Engineer: What is the target?

Analyst: It is an acyl carrier protein from Streptomyces, possibly just one domain.

Engineer: Here is the target sequence: MSQDTTVRAAGTGDDASSGAIVTDVMVTITGLPPEVCARPTAALANDLGVDSLQLLEIVETLQGRLGIVVADEVTARVRSVADLQDAVARLMAPAS

And here is the starting design, a 69-residue minibinder: SEYRFYIFRIREGGRRVYLVIVEDDSGIVLVLRPFNAPPGESDEEVYRRISRRINRVLERRIRRRRRRQ

The two are predicted to dock like this:
């Protein structure tokens, strides 16, 4: 009989903690409303007007707040809010 | 471990577009995607604003790297 001891990444129900921090940092840097900053399908540049310098500022702030390291090549690939949320979630997830 | 950055104004169809490149001792470490300045700023105002923002980011990176040593 096998028992699944899988550790849930970032915990069920913890999406609000890291995702909420991403939204809060975006609101702080961009001045946009939280519901806009939380929309996963929004393109950072085309939909939100977030340029590459603002993205760098957002990522820098997230690294400090969350104690994570975001490689510059990861930042360079981020295009949408979902991309940013996913990158942060992956970097916060416990190793399995 | 010092950073150096360069800001280039480039033109595309009459819009002012800026490119930022960051170097450290190992060479180029960051090339930002080009971006537009808001209308109503002179080139000098744009350079000053971008420089201030980049310096703030790089200063934080230096401080984080020093804490890890």
């Amino acid at each position: 009989m096998s028992q699944d001891t899988t550790v849930r990444a970032a915990g069920t129900g913890d999406d609000a903690s890291s995702g909420a921090i991403v939204t809060d940092v975006m609101v702080t840097i961009t001045g946009l409303p939280p519901e806009v900053c939380a929309r996963p399908t929004a393109a950072l540049a085309n939909d939100l007007g977030v340029d590459s310098l603002q993205l760098l500022e957002i990522v820098e702030t997230l690294q400090g707040r969350l104690g994570i390291v975001v490689a510059d090549e990861v930042t360079a690939r981020v295009r949408s809010v979902a991309d940013l949320q996913d990158a942060v979630a992956r970097l916060m997830a416990p190793a399995s | 471990s010092e950073y150096r950055f360069y800001i280039f104004r480039i033109r595309e169809g009459g819009r002012r577009v800026y490119l930022v490149i960051v170097e450290d001792d190992s060479g180029i470490v960051l090339v930002l995607r080009p971006f537009n300045a808001p209308p109503g700023e002179s080139d000098e105002e744009v350079y000053r604003r971008i420089s201030r923002r980049i310096n703030r980011v790089l200063e934080r990176r230096i401080r984080r790297r020093r804490r890890r040593q």

Where does it sit?

Analyst: On a mostly helical site where the target's hydrophobic L53 and L56 lie among acidic D51, E57, E60 and D72. The binder meets it with its third strand, the following loop and its helix. All structures and outcomes here are computed predictions, untested by experiment. Each trial is compared with the reference, the best design so far.

Engineer: What do R53L and R56H do in the binder's helix?

Analyst: They come out behind in the prediction. The new leucine packs against target L53, L56 and E57 but cannot keep arginine's salt bridge to E57, and the histidine makes no lasting contact. The pose also shifts, so the cause is unclear.

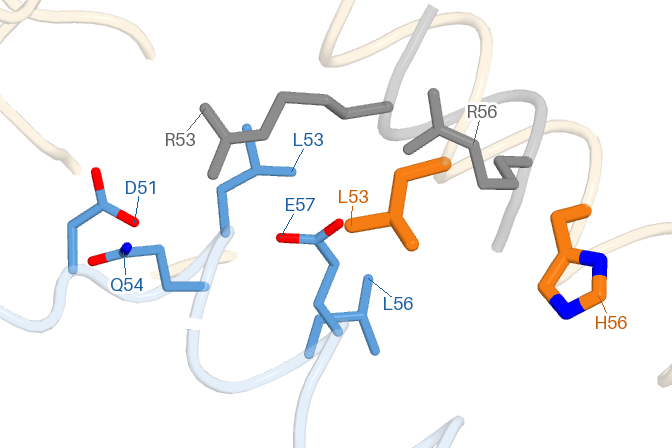
R53L and R56H near target L53, L56 and E57, with old side chains gray, new ones orange and target residues blue. Only one of the repeated predictions is pictured each time, with dashes for its possible hydrogen bonds; some don't hold up in repeat predictions, and the text doesn't count them.

Engineer: And L30F in the third strand, with helical R64P?

Analyst: Computed binding goes down sharply, with no reliable placement of the binder. Binder L30 normally rests against target L56 and D72, while R64 pairs with target E60. Proline removes that charge and may disrupt the helix.

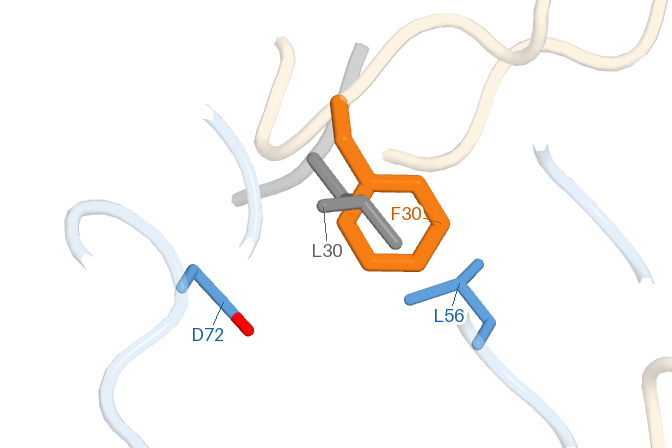
L30F beside target L56 and D72.

Engineer: How does R60L fare alone?

Analyst: It comes out about level in the prediction. Leucine lies against target E60 as arginine does, while the salt bridge to target E57 passes from binder R53 to R56. This position apparently needs no charge.

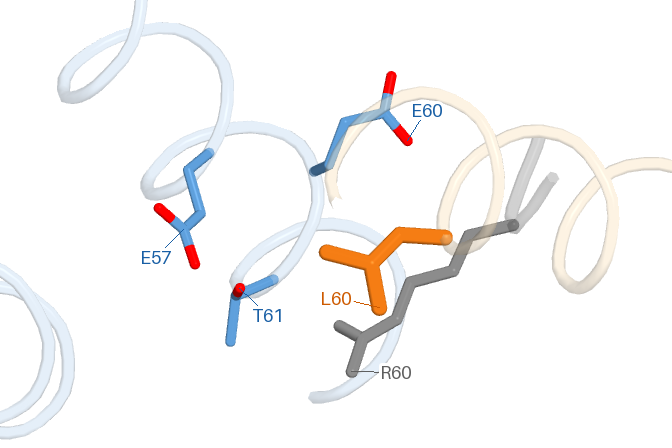
R60L near target E57, E60 and T61.

Engineer: What about F35I in the loop and R61G in the helix?

Analyst: They are expected to hurt badly. In the reference, binder F35 covers target D51 and L53, and R61 forms a salt bridge with target D72. Glycine cannot make that bridge and tends to loosen helices, which may explain why no convincing pose emerges.

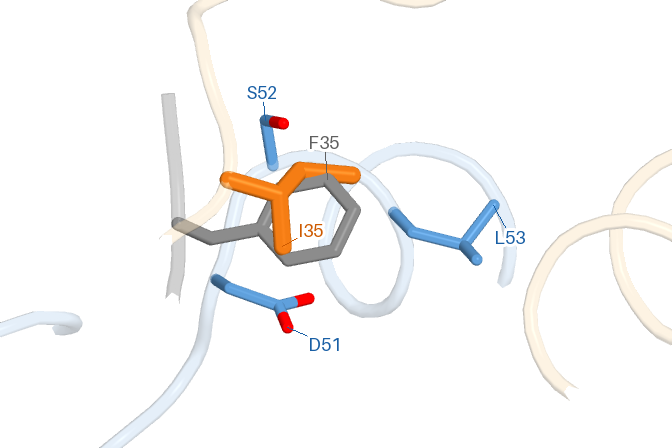
F35I beside target D51, S52 and L53.

Engineer: Suppose we combine L32F and R64L.

Analyst: That falls far behind in the prediction, and its placement is uncertain. Phenylalanine may crowd the spot where binder L32 meets target L53 and L56, while leucine cannot replace arginine's salt bridge to target E60.

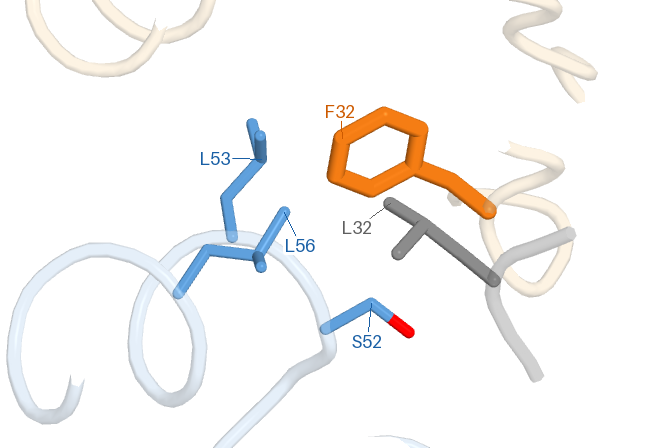
L32F beside target S52, L53 and L56.

Engineer: What happens with L30M and R53L?

Analyst: Computed binding goes down a long way. Methionine only grazes target L56 and D72, and the salt bridge to target E57 disappears. R53L costs less when paired with R56H, which casts suspicion on the methionine without isolating it.

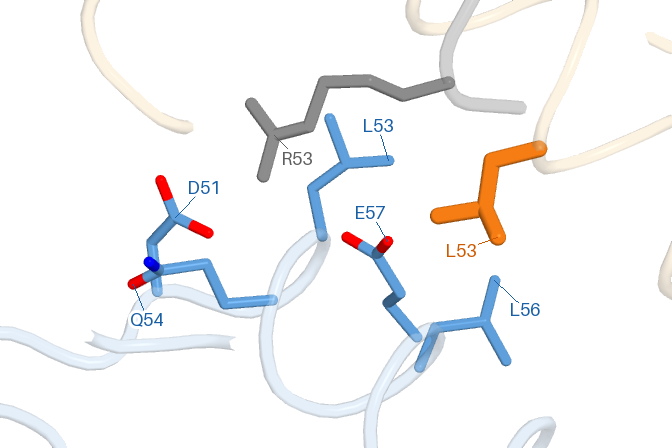
R53L near target L53, L56 and E57.

Engineer: Take V29L in the strand with R53S, V57E and R61Q in the helix.

Analyst: Together they are expected to hurt greatly, and no dependable pose appears. The arginines that pair with target E57 and D72 are gone. Glutamate also replaces a valine lying against target L56, E57 and E60, where a negative charge is probably repelled.

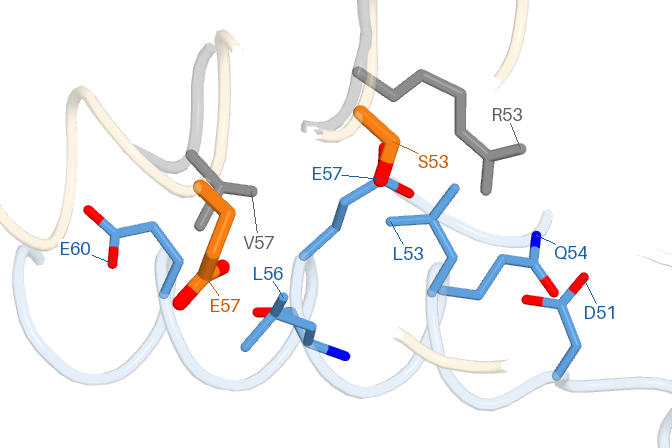
R53S and V57E, laid onto the earlier pose, near target L53, L56, E57 and E60.

Engineer: How about smaller side chains, L30A and R56G?

Analyst: The pair comes out far behind in the prediction, with no settled position. Alanine has less reach toward target L56 and D72. Binder R56 only brushes target E57, but glycine there could weaken the helix.

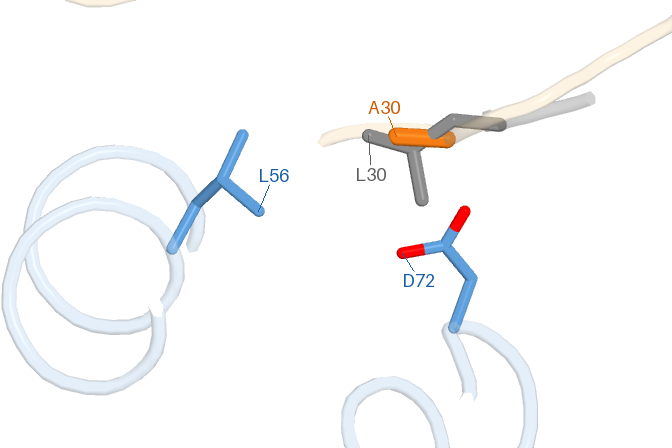
L30A, laid onto the earlier pose, beside target L56 and D72.

Engineer: And R33K in the strand, with R68L near the helix's end?

Analyst: Computed binding is essentially unchanged. Lysine keeps the backbone hydrogen bond to target S52. It loses arginine's hydrogen bond to target A76, but also its close approach to the like-charged target R79, so these effects may cancel. Either residue at binder position 68 just skims target V69.

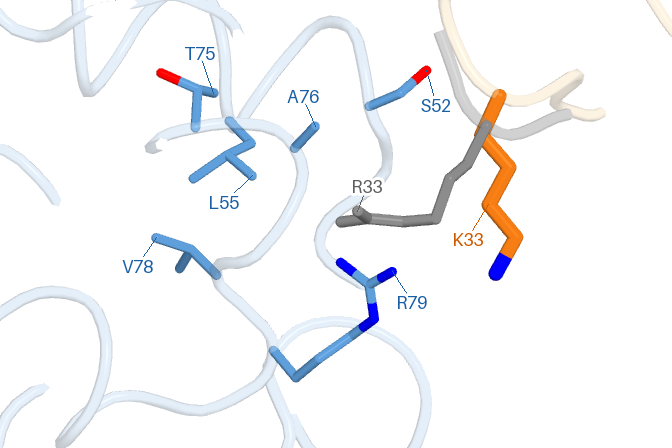
R33K near target S52, A76 and R79.

Engineer: What do L32Y, R33Y, F35D and V57H do together?

Analyst: They send computed binding steeply down and leave the pose unresolved. Larger, more polar groups replace the binder's leucine and valine over target L56, and aspartate takes a position facing target D51. Crowding and repulsion are both plausible.

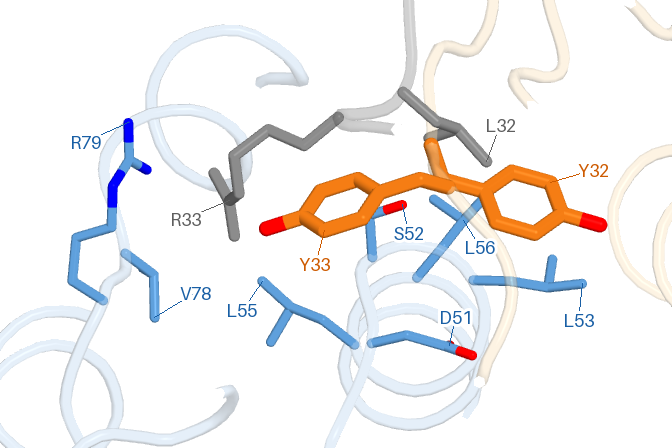
R33Y and L32Y, laid onto the earlier pose, near target S52, L53, L56 and R79.

Engineer: What about L32I, R33K, F35Y and R53F?

Analyst: This set is expected to hurt severely, with no trustworthy placement. R33K is tolerated alongside R68L, so the others are likelier causes. All of those alter side chains around target L53, and phenylalanine cannot form the salt bridge to target E57.

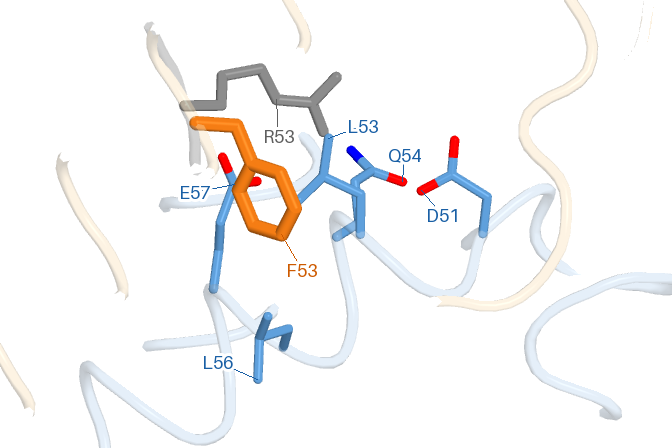
R53F, laid onto the earlier pose, near target L53, L56 and E57.

Engineer: How do R53H and R60S fare in the helix?

Analyst: They come out far behind in the prediction, without a credible pose. Histidine is short and mostly neutral, probably a poor substitute for arginine opposite target E57. Serine also offers less surface to target E60.

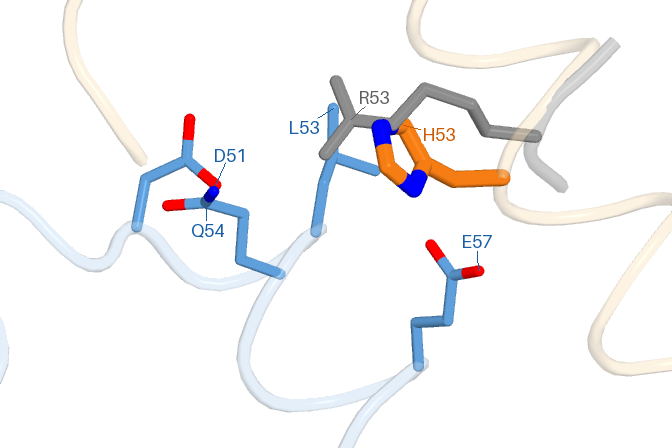
R53H near target L53 and E57.

Engineer: And L30H with F35M?

Analyst: Computed binding goes down heavily. Histidine gains a hydrogen bond to target D72 but puts a polar ring against target L56. Methionine keeps contact with target L53 and loses D51. A new hydrogen bond evidently does not guarantee a better design.

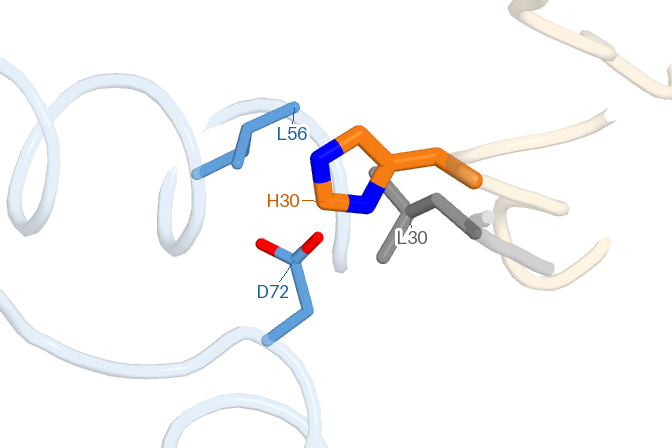
L30H beside target L56 and D72.

Engineer: What does R60Q do alone?

Analyst: It comes out ahead in the prediction and becomes the reference. Glutamine touches target E60 more lightly than arginine, so the contacts do not explain the gain. Nor does simply removing the charge, since leucine gives no benefit.

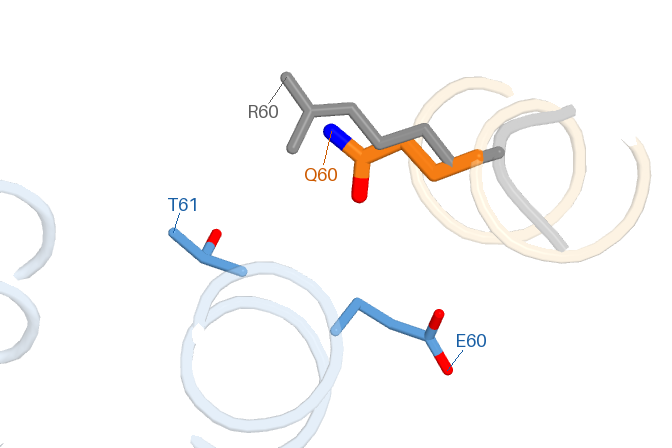
R60Q beside target E60 and T61.

Engineer: Now take R33K, P34A, F35K and I54V.

Analyst: Computed binding goes up, and all are carried forward. Binder K33 makes backbone-to-backbone hydrogen bonds with target S52 and L53, and A34 settles against target L53, which V54 still touches. Binder K35 lies against target D51, with a backbone hydrogen bond to it. Binder L32 gains contact with target S52, while L30 draws away from target L56 and D72. Removing proline may let the strand fit better, though no substitution can take sole credit.

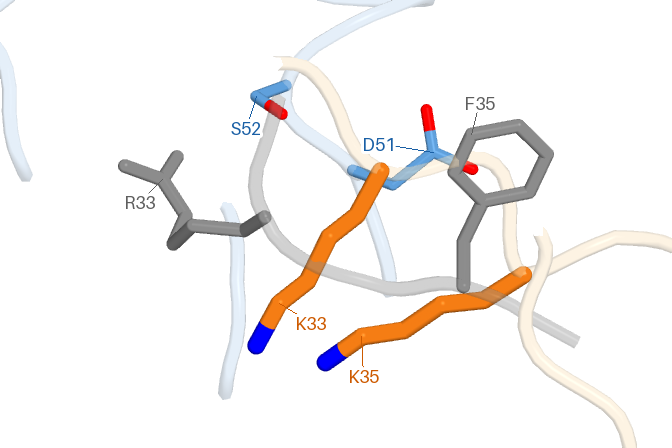
R33K and F35K near target D51 and S52, with the old binder laid onto the new pose.

Engineer: What about V20I in the second strand, with helical V57A?

Analyst: They are expected to help, and both join the reference. Isoleucine just reaches target L53. Alanine keeps valine's contact with target L56 but leaves E57 and E60. It may suit the helix better or ease crowding, but the substitutions are not tested separately.

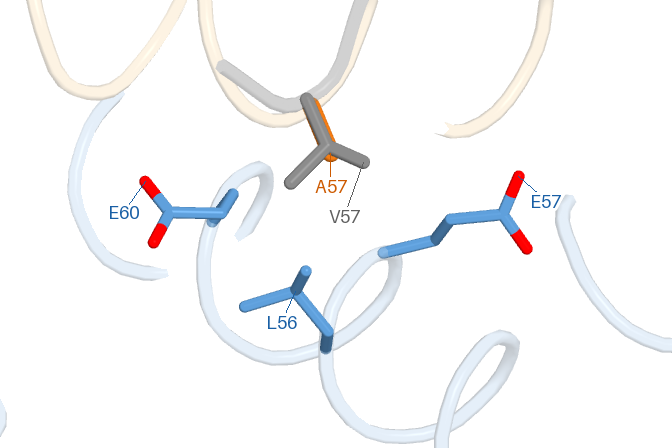
V57A near target L56, E57 and E60.

Engineer: How does Q60T compare?

Analyst: It comes out behind in the prediction. Glutamine now rests against target E60, which threonine hardly reaches. Threonine's branching near the backbone may also suit the helix less well.

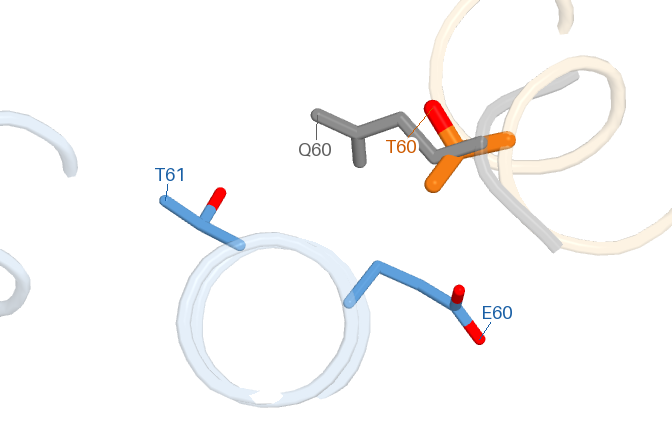
Q60T beside target E60 and T61.

Engineer: And I28E with S42P, both in loops?

Analyst: Computed binding goes down. Neither position makes lasting contact with the target before or after, so the interface offers no explanation. The binder's own fold may be affected.

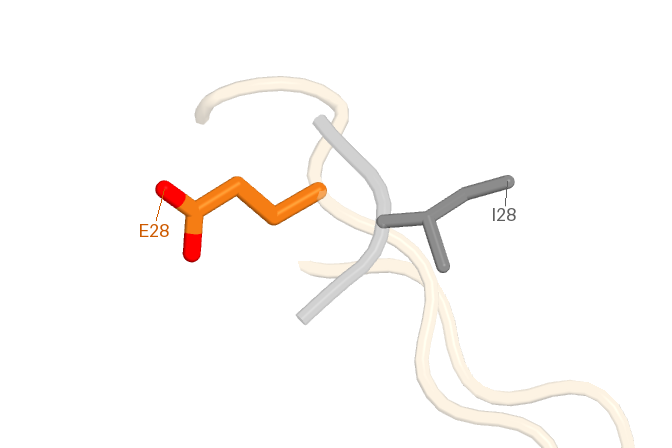
I28E, with no target residue close enough to be drawn.

Engineer: What do L30F, V31E, L32V and Q60Y do?

Analyst: They are expected to hurt a great deal. Binder position 30, by now back against target L56, keeps that partner, as positions 32 and 60 keep theirs. Glutamate loses valine's slight touch on target S52, and binder V54 loses target L53. These modest differences hardly account for so large a drop.

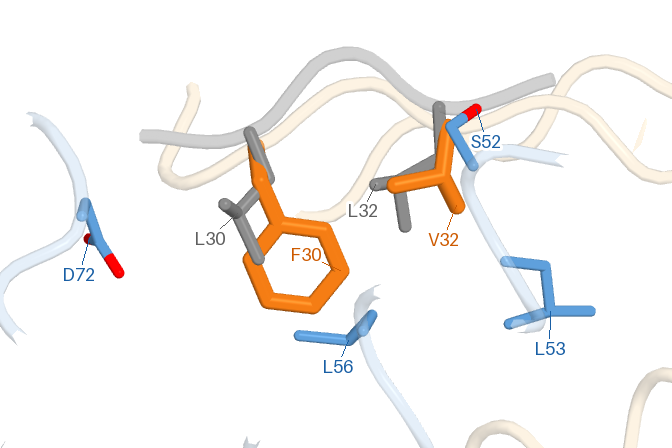
L32V and L30F near target S52, L53, L56 and D72.

Engineer: Which design is best overall?

Analyst: The one carrying V20I, R33K, P34A, F35K, I54V, V57A and R60Q. It comes out far ahead of the start in the prediction, with a confidently modelled interface.

Its sequence is: SEYRFYIFRIREGGRRVYLIIVEDDSGIVLVLKAKNAPPGESDEEVYRRISRRVNRALEQRIRRRRRRQ

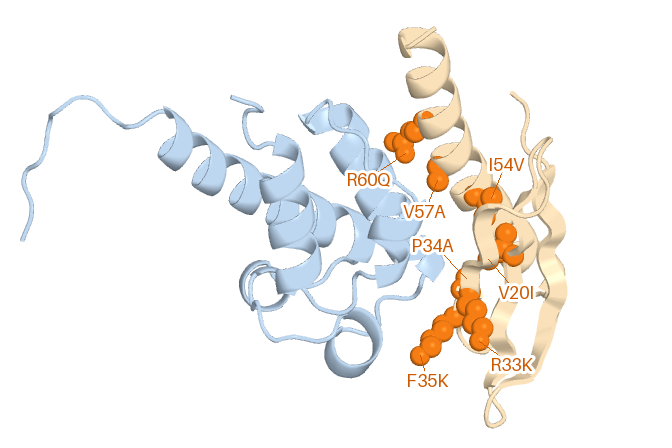
The final complex, with the target pale blue, the binder pale orange and side chains that differ from the start as orange spheres.

Engineer: So what does this target want from a binder?

Analyst: The predictions favor modestly sized hydrophobic side chains over target L53 and L56, supplied by binder L30, L32, A34, V54 and A57. Beside them, binder K33 and K35 make backbone hydrogen bonds to target D51, S52 and L53. Arginines serve the acidic rim: binder R53 pairs with target E57, R61 with E60 and D72, and R64 with E60. Glutamine is the best residue tried at binder position 60.

The predictions argue against replacing binder L30, L32 or those arginines, putting acids opposite the target's acids, or placing glycine or proline in the helix. These cautions rest on combined substitutions, so the cost of each alone remains uncertain.